# Mutations in a nanobody directed at a bacterial nucleotidyltransferase domain protein

Target, a bacterial nucleotidyltransferase domain protein: MPIAKDKKDYVNKIMDEIVGSMRRIFGDDLRQVILFGSYARGEEEVYSDMDVMVLVNLRDAELCKYNNVLAEVMTDISVKYGVLPAIIDKNYEQFYHWLPVLPFYRNVKNEGIEFYAS

Starting nanobody, numbered sequentially along the chain: QVQLVESGGGSVQAGGSLRLSCAASGSFSDIYILGWFRQAPGKEREGVAALRKGHSYRYYANSVKGRFTVSLDNAKNTVYLQMNSLKPEDTALYYCAASDDFGRNVREPEDYQYWGQGTQVTVSA

Predicted complex (target, then binder):
């Protein structure tokens, strides 16, 4: 297969569905959706998670309310596309506040591919 | 290799509309990202609007949000910028740009490998 291109078109389609689901779940609170990790680097393997950071205008204390609905999205995507999505939701302002000091956040920012911003 | 040719520029009074077109030729199937940039005299080239081919998300600079719309006609290999409610500060040379690198983002000129020659938009008060 002309394989890198077909895979990238597939990633675009999956990310479009994830963004659509995040917009339905978070509405106007949704600020950013970022693909990161091995998929963003083009280094994914069969066991690789599809890592997605979702930044929202909700306090961290409120985010646990969304655990079940996010799990449903991840399951639906896994069943439909045969990938292993790992969706992480965080408060938008806290992400950028800690960005200079947290290596994980810097990696997301440096290597991430933005698929949504508001 | 992709060649990009812009058209549709011109002069218009404030409040008017223009539609820019960018016809792509060559290896368009290899392109992942398409964008519009502009450069006013004495200023840096800045991103205006962009899209990923095959994805529904559209990026817009804050200064044009709600007034400009970027779209793609895959059948014609043509990207459009519909510019409504034009203001004198929209006066600039407008460039079409494309990237064949999936891992790039859409906002910065450095993300793009292919550029058109530009089309002038002039908005008078």
């Amino acid at each position: 297969m002309p394989i890198a291109k077909d895979k990238k078109d597939y990633v675009n389609k999956i990310m479009d569905e994830i963004v659509g689901s995040m917009r339905r779940i978070f509405g106007d609170d949704l600020r950013q959706v970022i693909l990161f990790g091995s998929y963003a680097r083009g280094e994914e393997e069969v066991y690789s998670d599809m890592d997605v950071m979702v930044l929202v205008n909700l306090r961290d204390a409120e985010l646990c309310k969304y655990n079940n609905v996010l799990a449903e999205v991840m399951t639906d995507i896994s069943v439909k596309y045969g990938v292993l999505p790992a969706i992480i939701d965080k408060n938008y302002e806290q992400f950028y506040h800690w960005l200079p000091v947290l290596p994980f956040y810097r990696n997301v920012k440096n290597e991430g591919i933005e698929f949504y911003a508001s | 290799q992709v060649q990009l040719v812009e058209s549709g520029g011109g002069s218009v009074q404030a409040g008017g509309s223009l539609r820019l077109s960018c016809a792509a030729s060559g290896s368009f199937s290899d392109i992942y990202i398409l964008g519009w940039f502009r450069q006013a005299p004495g200023k840096e080239r800045e991103g205006v609007a962009a899209l990923r081919k095959g994805h529904s998300y559209r990026y817009y600079a804050n200064s044009v949000k709600g007034r400009f719309t970027v779209s793609l006609d895959n059948a014609k290999n043509t990207v459009y910028l519909q510019m409504n409610s034009l203001k004198p500060e929209d006066t600039a040379l407008y460039y079409c740009a494309a990237s064949d690198d999936f891992g790039r983002n859409v906002r910065e000129p450095e993300d793009y490998q292919y550029w058109g020659q530009g089309t002038q938009v002039t908005v008078s008060a």

Nothing was tested in the laboratory, and all structures and effects on binding are computational predictions.

## Step 1: Phe102Trp

In the starting design, Phe102 of CDR3 packed against Lys8, Val11, Asn12 and Ile113 of the target. With tryptophan in its place, the design ranked better and became the incumbent, the best design so far.

The indole kept those contacts, reached target Leu35 and Phe115, and formed a hydrogen bond to Asn12. The larger ring probably filled this mostly hydrophobic site more completely while supplying a donor that phenylalanine lacks. The gain came despite the loss of backbone-mediated hydrogen bonds between binder Ser56 and target Asp16, and between binder Tyr57 and target Ala117.

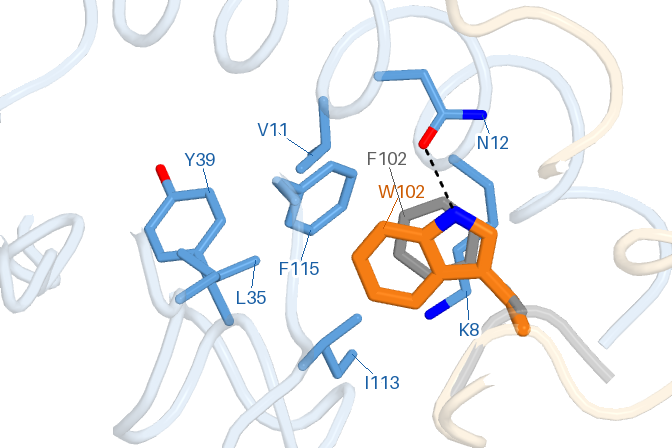
Phe102Trp, with the old side chain in gray, the new one in orange and target residues, including Val11, Asn12, Leu35 and Ile113, in blue. Here and below, any dashes link polar atoms that lie close in one sampled model; some don't hold up in repeat predictions, and the text doesn't count them.

## Step 2: His55Thr

His55 of CDR2 lay against target Asn12, Asp16 and Phe115 and was hydrogen bonded to the Asp16 backbone. The threonine variant ranked better and was carried forward.

Thr55 packed only on Asn12 and Phe115, but its neighbour Ser56 regained its backbone hydrogen bond to target Asp16. A smaller side chain may have let the loop settle closer to the target helix.

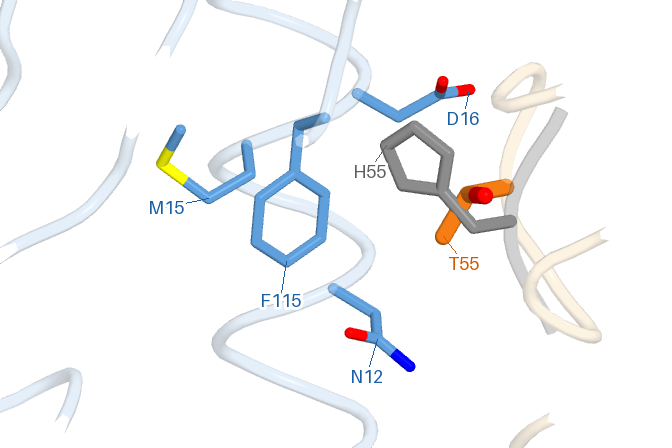
His55Thr beside target Asn12, Met15, Asp16 and Phe115.

## Step 3: Tyr57Lys

Tyr57 of CDR2 rested on the target strand formed by Glu114, Phe115 and Tyr116, with a hydrogen bond to Glu114. Lysine ranked far worse, and the incumbent stood.

Lys57 only grazed target Phe115, Tyr116 and Ala117, and binder Arg52 lost its hydrogen bond to the Glu114 backbone. A thin, flexible, charged chain was probably a poor substitute for a ring covering the strand.

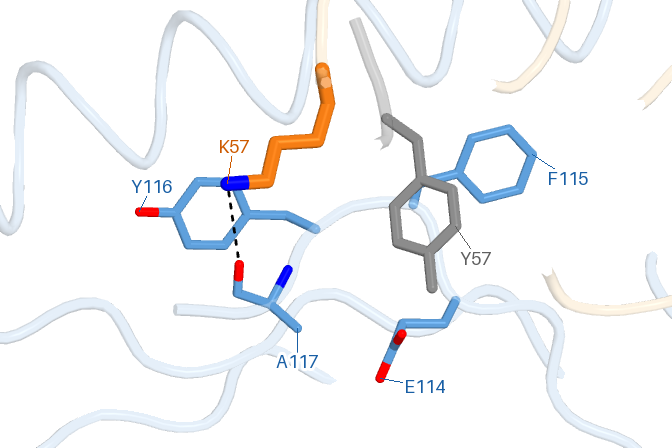
Tyr57Lys along target Glu114 to Ala117.

## Step 4: Ser29Asp

Ser29 of CDR1 used its backbone to hydrogen bond to target Lys5. Aspartate left the ranking about the same and was not adopted. The bond persisted, as might be expected of a main-chain interaction, and the added negative charge formed no salt bridge with the lysine.

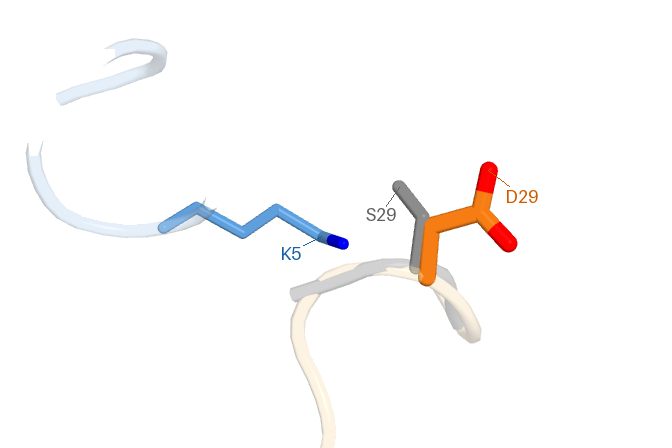
Ser29Asp near target Lys5.

## Step 5: Asn105Ser

Asn105 of CDR3 was hydrogen bonded to the backbone of target Gly112 and Glu114. The serine variant ranked about level with the incumbent, which was retained. Ser105 had no stable contact with the target, so the asparagine's bonds apparently contributed little overall, perhaps because water can satisfy the same groups.

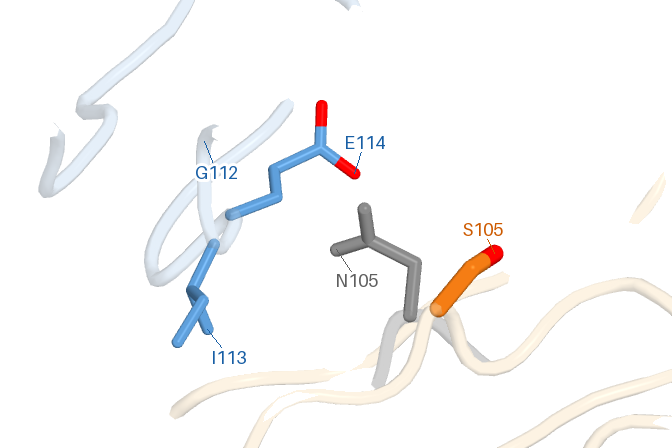
Asn105Ser beside target Gly112, Ile113 and Glu114.

## Step 6: Arg52Tyr

Arg52 of CDR2 packed on target Phe115 and donated a hydrogen bond to the Glu114 backbone. Replacing it with tyrosine gave a design that ranked far worse and was discarded.

The complex could not be modelled with confidence, leaving no reliable contacts to interpret. One possibility is that a rigid ring could not fit where the flexible arginine had lain.

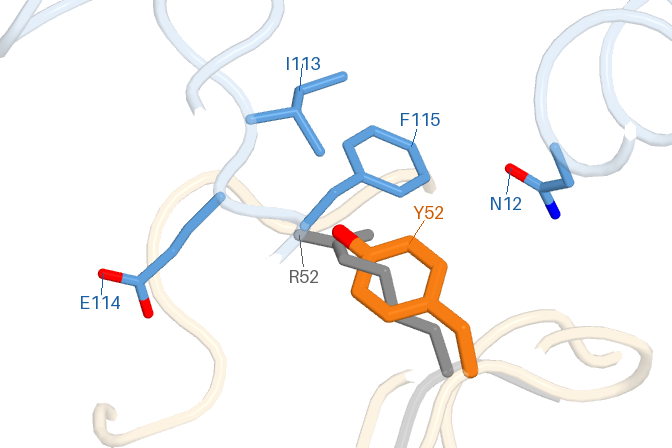
Arg52Tyr with target Asn12, Ile113, Glu114 and Phe115.

## Step 7: Arg107Ser

Arg107 of CDR3 formed a salt bridge with target Glu114. Serine made no appreciable difference to the ranking, and arginine stayed. The short side chain had no lasting target contact, which suggests that the ion pair was dispensable. Salt bridges often yield little once the cost of desolvating their charges is paid.

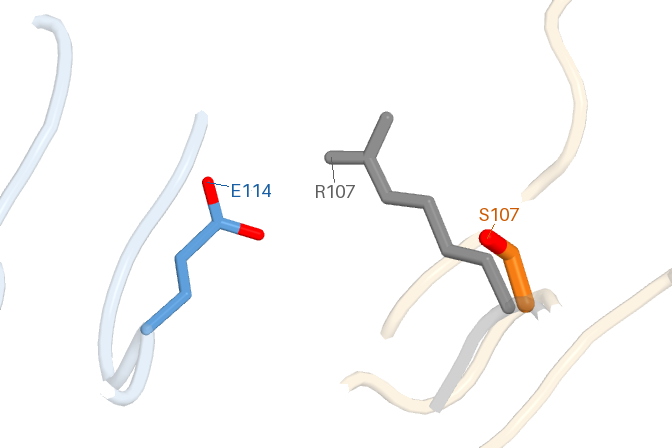
Arg107Ser and target Glu114.

## Step 8: Asp30Gly

Asp30 of CDR1 made only glancing contact with target Lys5. With glycine the design ranked much as before, so the incumbent was kept. Even that slight contact faded, consistent with a position at the margin of the interface.

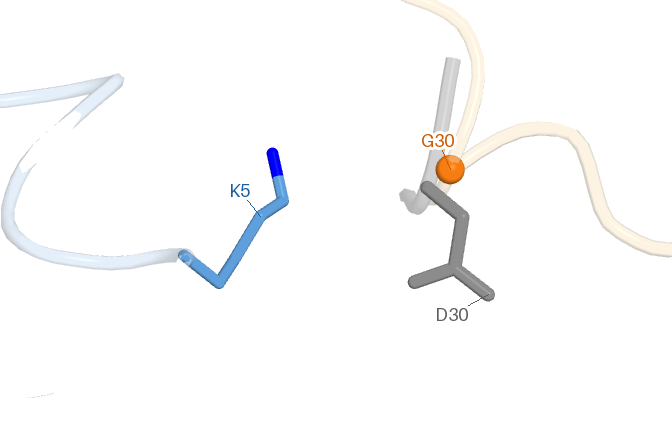
Asp30Gly near target Lys5.

## Step 9: Thr55Arg

Thr55, introduced in step 2, sat against target Asn12 and Phe115. The arginine variant ranked far worse and was rejected.

No dependable binding pose emerged. Although target Asp16 offered a nearby negative charge, arginine was probably too large for this position, in keeping with the earlier gain on replacing histidine with threonine.

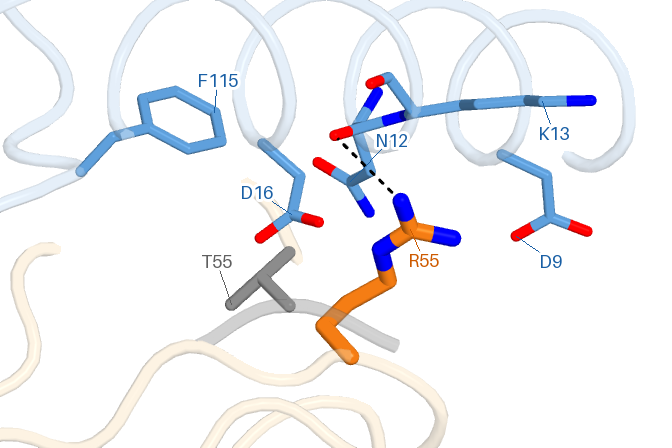
Thr55Arg among target Asp9, Asn12, Lys13, Asp16 and Phe115.

## Step 10: Lys53Arg

Lys53 of CDR2 just brushed target Asn12. The ranking was essentially unchanged by arginine, which was not taken up. Arg53 touched Asn12 equally lightly, so the exchange preserved the charge and seemed to offer the target nothing new.

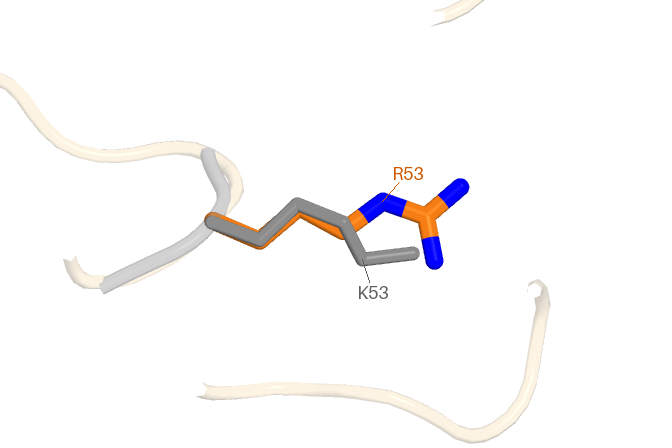
Lys53Arg, with no target residue close enough to be drawn.

## Step 11: Tyr32Val

Tyr32 of CDR1 packed against Lys5 and Lys8 of the target. Valine ranked about the same and did not displace the incumbent. It made no steady contact with the target, implying that the ring's packing on these flexible lysines was worth little.

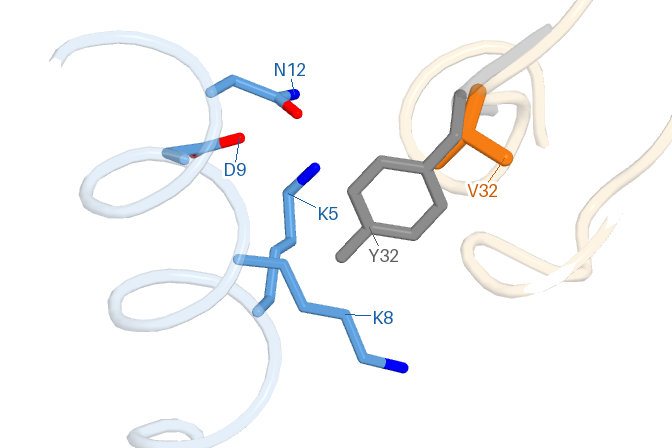
Tyr32Val facing target Lys5, Lys8, Asp9 and Asn12.

## Step 12: Arg107Phe

This mutation put an aromatic ring in place of the binder arginine that paired with target Glu114. The design ranked on a par with the incumbent and was set aside.

Phe107 found no stable partner, but contacts shifted elsewhere. Binder Tyr57 left target Glu114 and Phe115, packed on Arg23 and hydrogen bonded to the Ala117 backbone, while binder Tyr59 bonded to the Glu114 backbone. These changes may have offset one another. Together with step 7, the result suggested that the salt bridge was not required.

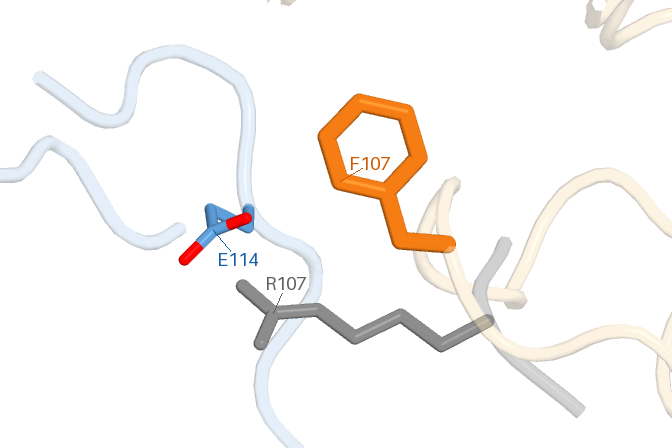
Arg107Phe and target Glu114.

## Step 13: Tyr57Arg

Binder Tyr57, which covered target Glu114 to Tyr116 and hydrogen bonded to Glu114, was here changed to arginine. The variant ranked worse, and tyrosine remained.

Arg57 formed a salt bridge with Glu114, bonded to its backbone and packed on Glu114 and Phe115, but it lost Tyr116. Binder Arg52 also lost its bond to the Glu114 backbone. The flat guanidinium group may have imitated a ring better than lysine did, yet charge pairing apparently could not replace aromatic packing.

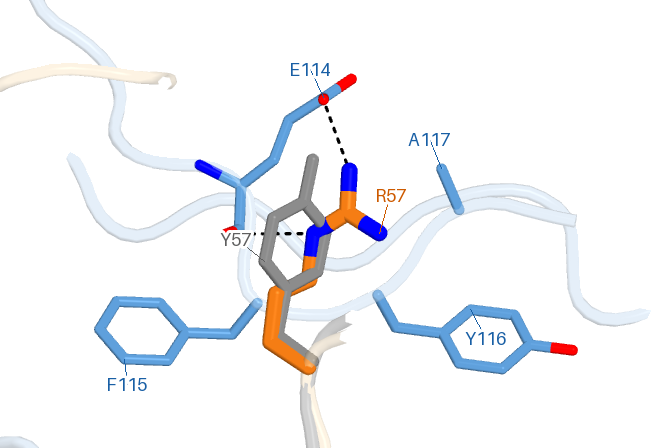
Tyr57Arg along target Glu114 to Ala117.

## Step 14: Thr55Ser

Serine removed a methyl group from binder Thr55, which packed on target Asn12 and Phe115. The two designs ranked about equally, and threonine was kept.

Ser55 exchanged that packing for a hydrogen bond to target Asp16. Binder Lys53 gained a backbone hydrogen bond to Asn12, while Arg52 lost its bond to the Glu114 backbone. Small size thus seemed to matter more at position 55 than any particular contact.

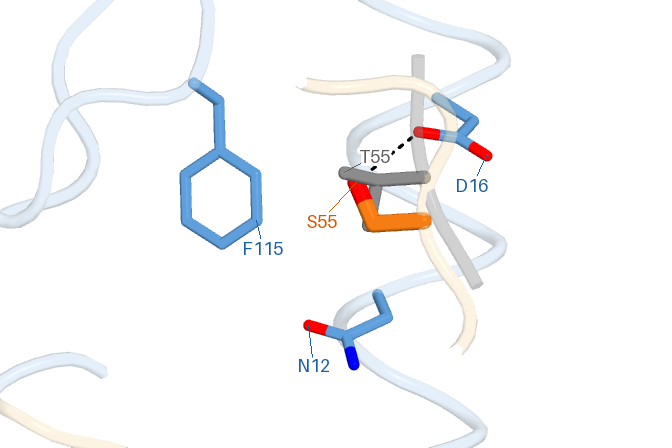
Thr55Ser beside target Asn12, Asp16 and Phe115.

## Step 15: Ser56Tyr

Ser56 of CDR2 hydrogen bonded to target Asp16 through both its backbone and its side chain. Tyrosine ranked neither better nor worse to any clear degree and was not retained. The backbone bond survived, and packing of the ring on Asp16 may have compensated for the lost side-chain bond.

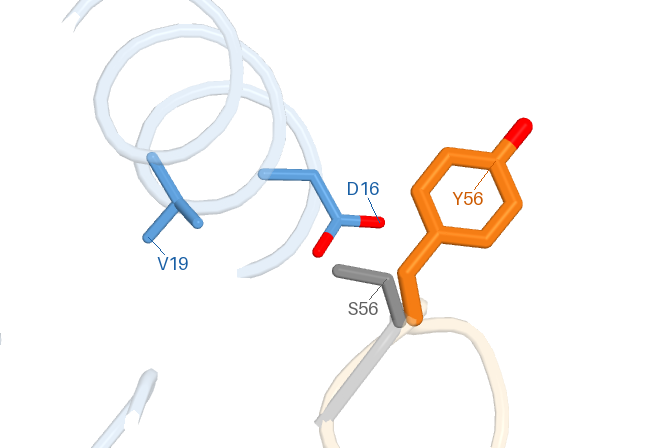
Ser56Tyr with target Asp16 and Val19.

## Step 16: Tyr57Phe

Phenylalanine removed the hydroxyl from binder Tyr57, which hydrogen bonded to target Glu114 and packed from Glu114 to Tyr116. This design ranked better and became the incumbent.

Phe57 gave up the hydrogen bond but extended its packing to Ala117. Without a hydroxyl to satisfy, the ring may have been free to lie more fully along the strand. Binder Arg52 again lost its bond to the Glu114 backbone, so that loss alone was unlikely to explain the poorer rankings of lysine and arginine at position 57.

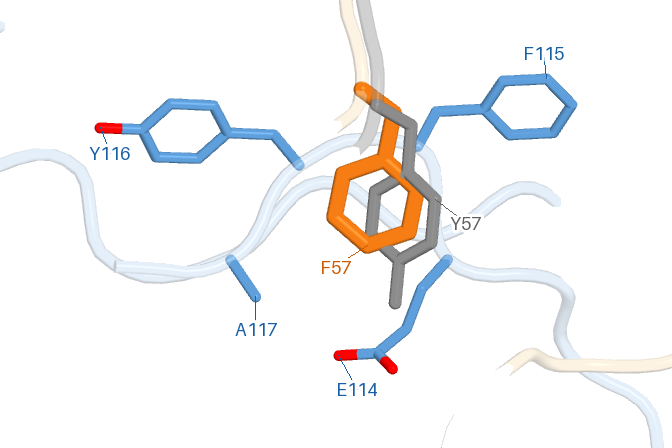
Tyr57Phe along target Glu114 to Ala117.

## Step 17: Tyr32His

In the new incumbent, binder Tyr32 packed on target Lys8. Histidine left the ranking about where it was, and tyrosine stayed. His32 made only faint contact with Lys8, which, as with valine, suggested that little depended on packing here.

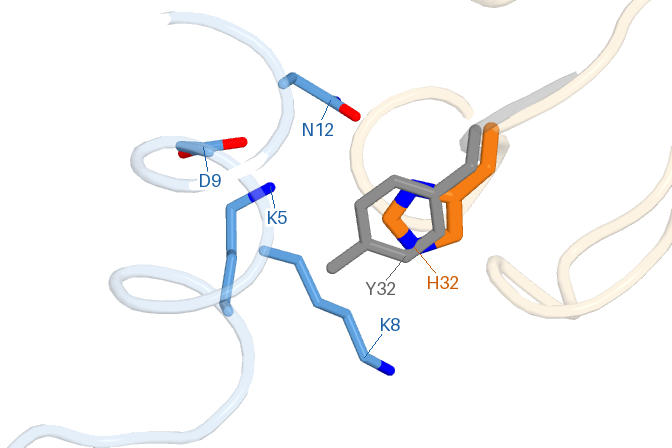
Tyr32His facing target Lys5, Lys8, Asp9 and Asn12.

## The final design and the preferences of the target

The best design carried His55Thr + Tyr57Phe + Phe102Trp. It ranked far better than the starting nanobody, and its interface was predicted with confidence.

Final sequence: QVQLVESGGGSVQAGGSLRLSCAASGSFSDIYILGWFRQAPGKEREGVAALRKGTSFRYYANSVKGRFTVSLDNAKNTVYLQMNSLKPEDTALYYCAASDDWGRNVREPEDYQYWGQGTQVTVSA

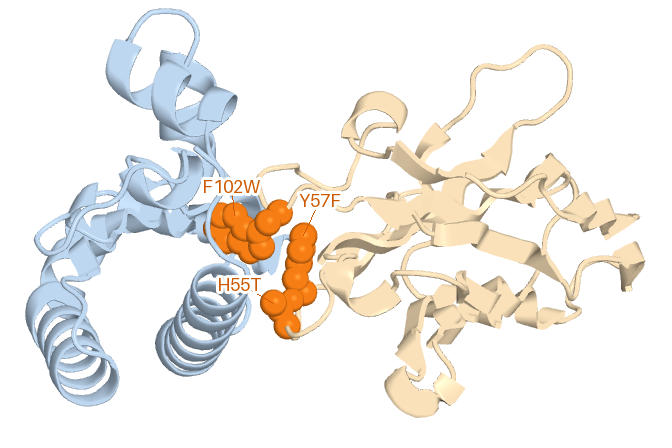
The final complex, with the target in pale blue, the binder in pale orange and the side chains that differ from the start as orange spheres.

The predictions favored an interface built on aromatic packing. At binder position 102, they preferred tryptophan, large enough to span target Lys8, Val11, Leu35 and Ile113 while hydrogen bonding to Asn12. At position 57, they preferred phenylalanine lying along the target strand from Glu114 to Ala117. Near target Asn12 and Phe115, position 55 was best served by a small residue, threonine or serine. Arg52, packed on target Phe115, appeared worth preserving, although only tyrosine was tried in its place.

Binder positions 29, 30, 32, 53, 56, 105 and 107 tolerated the individual substitutions tried, even where a hydrogen bond or salt bridge disappeared. The changes predicted to harm binding were a long, bulky residue at 55, tyrosine at 52, and a positive charge in place of the ring at 57, even one that paired with target Glu114.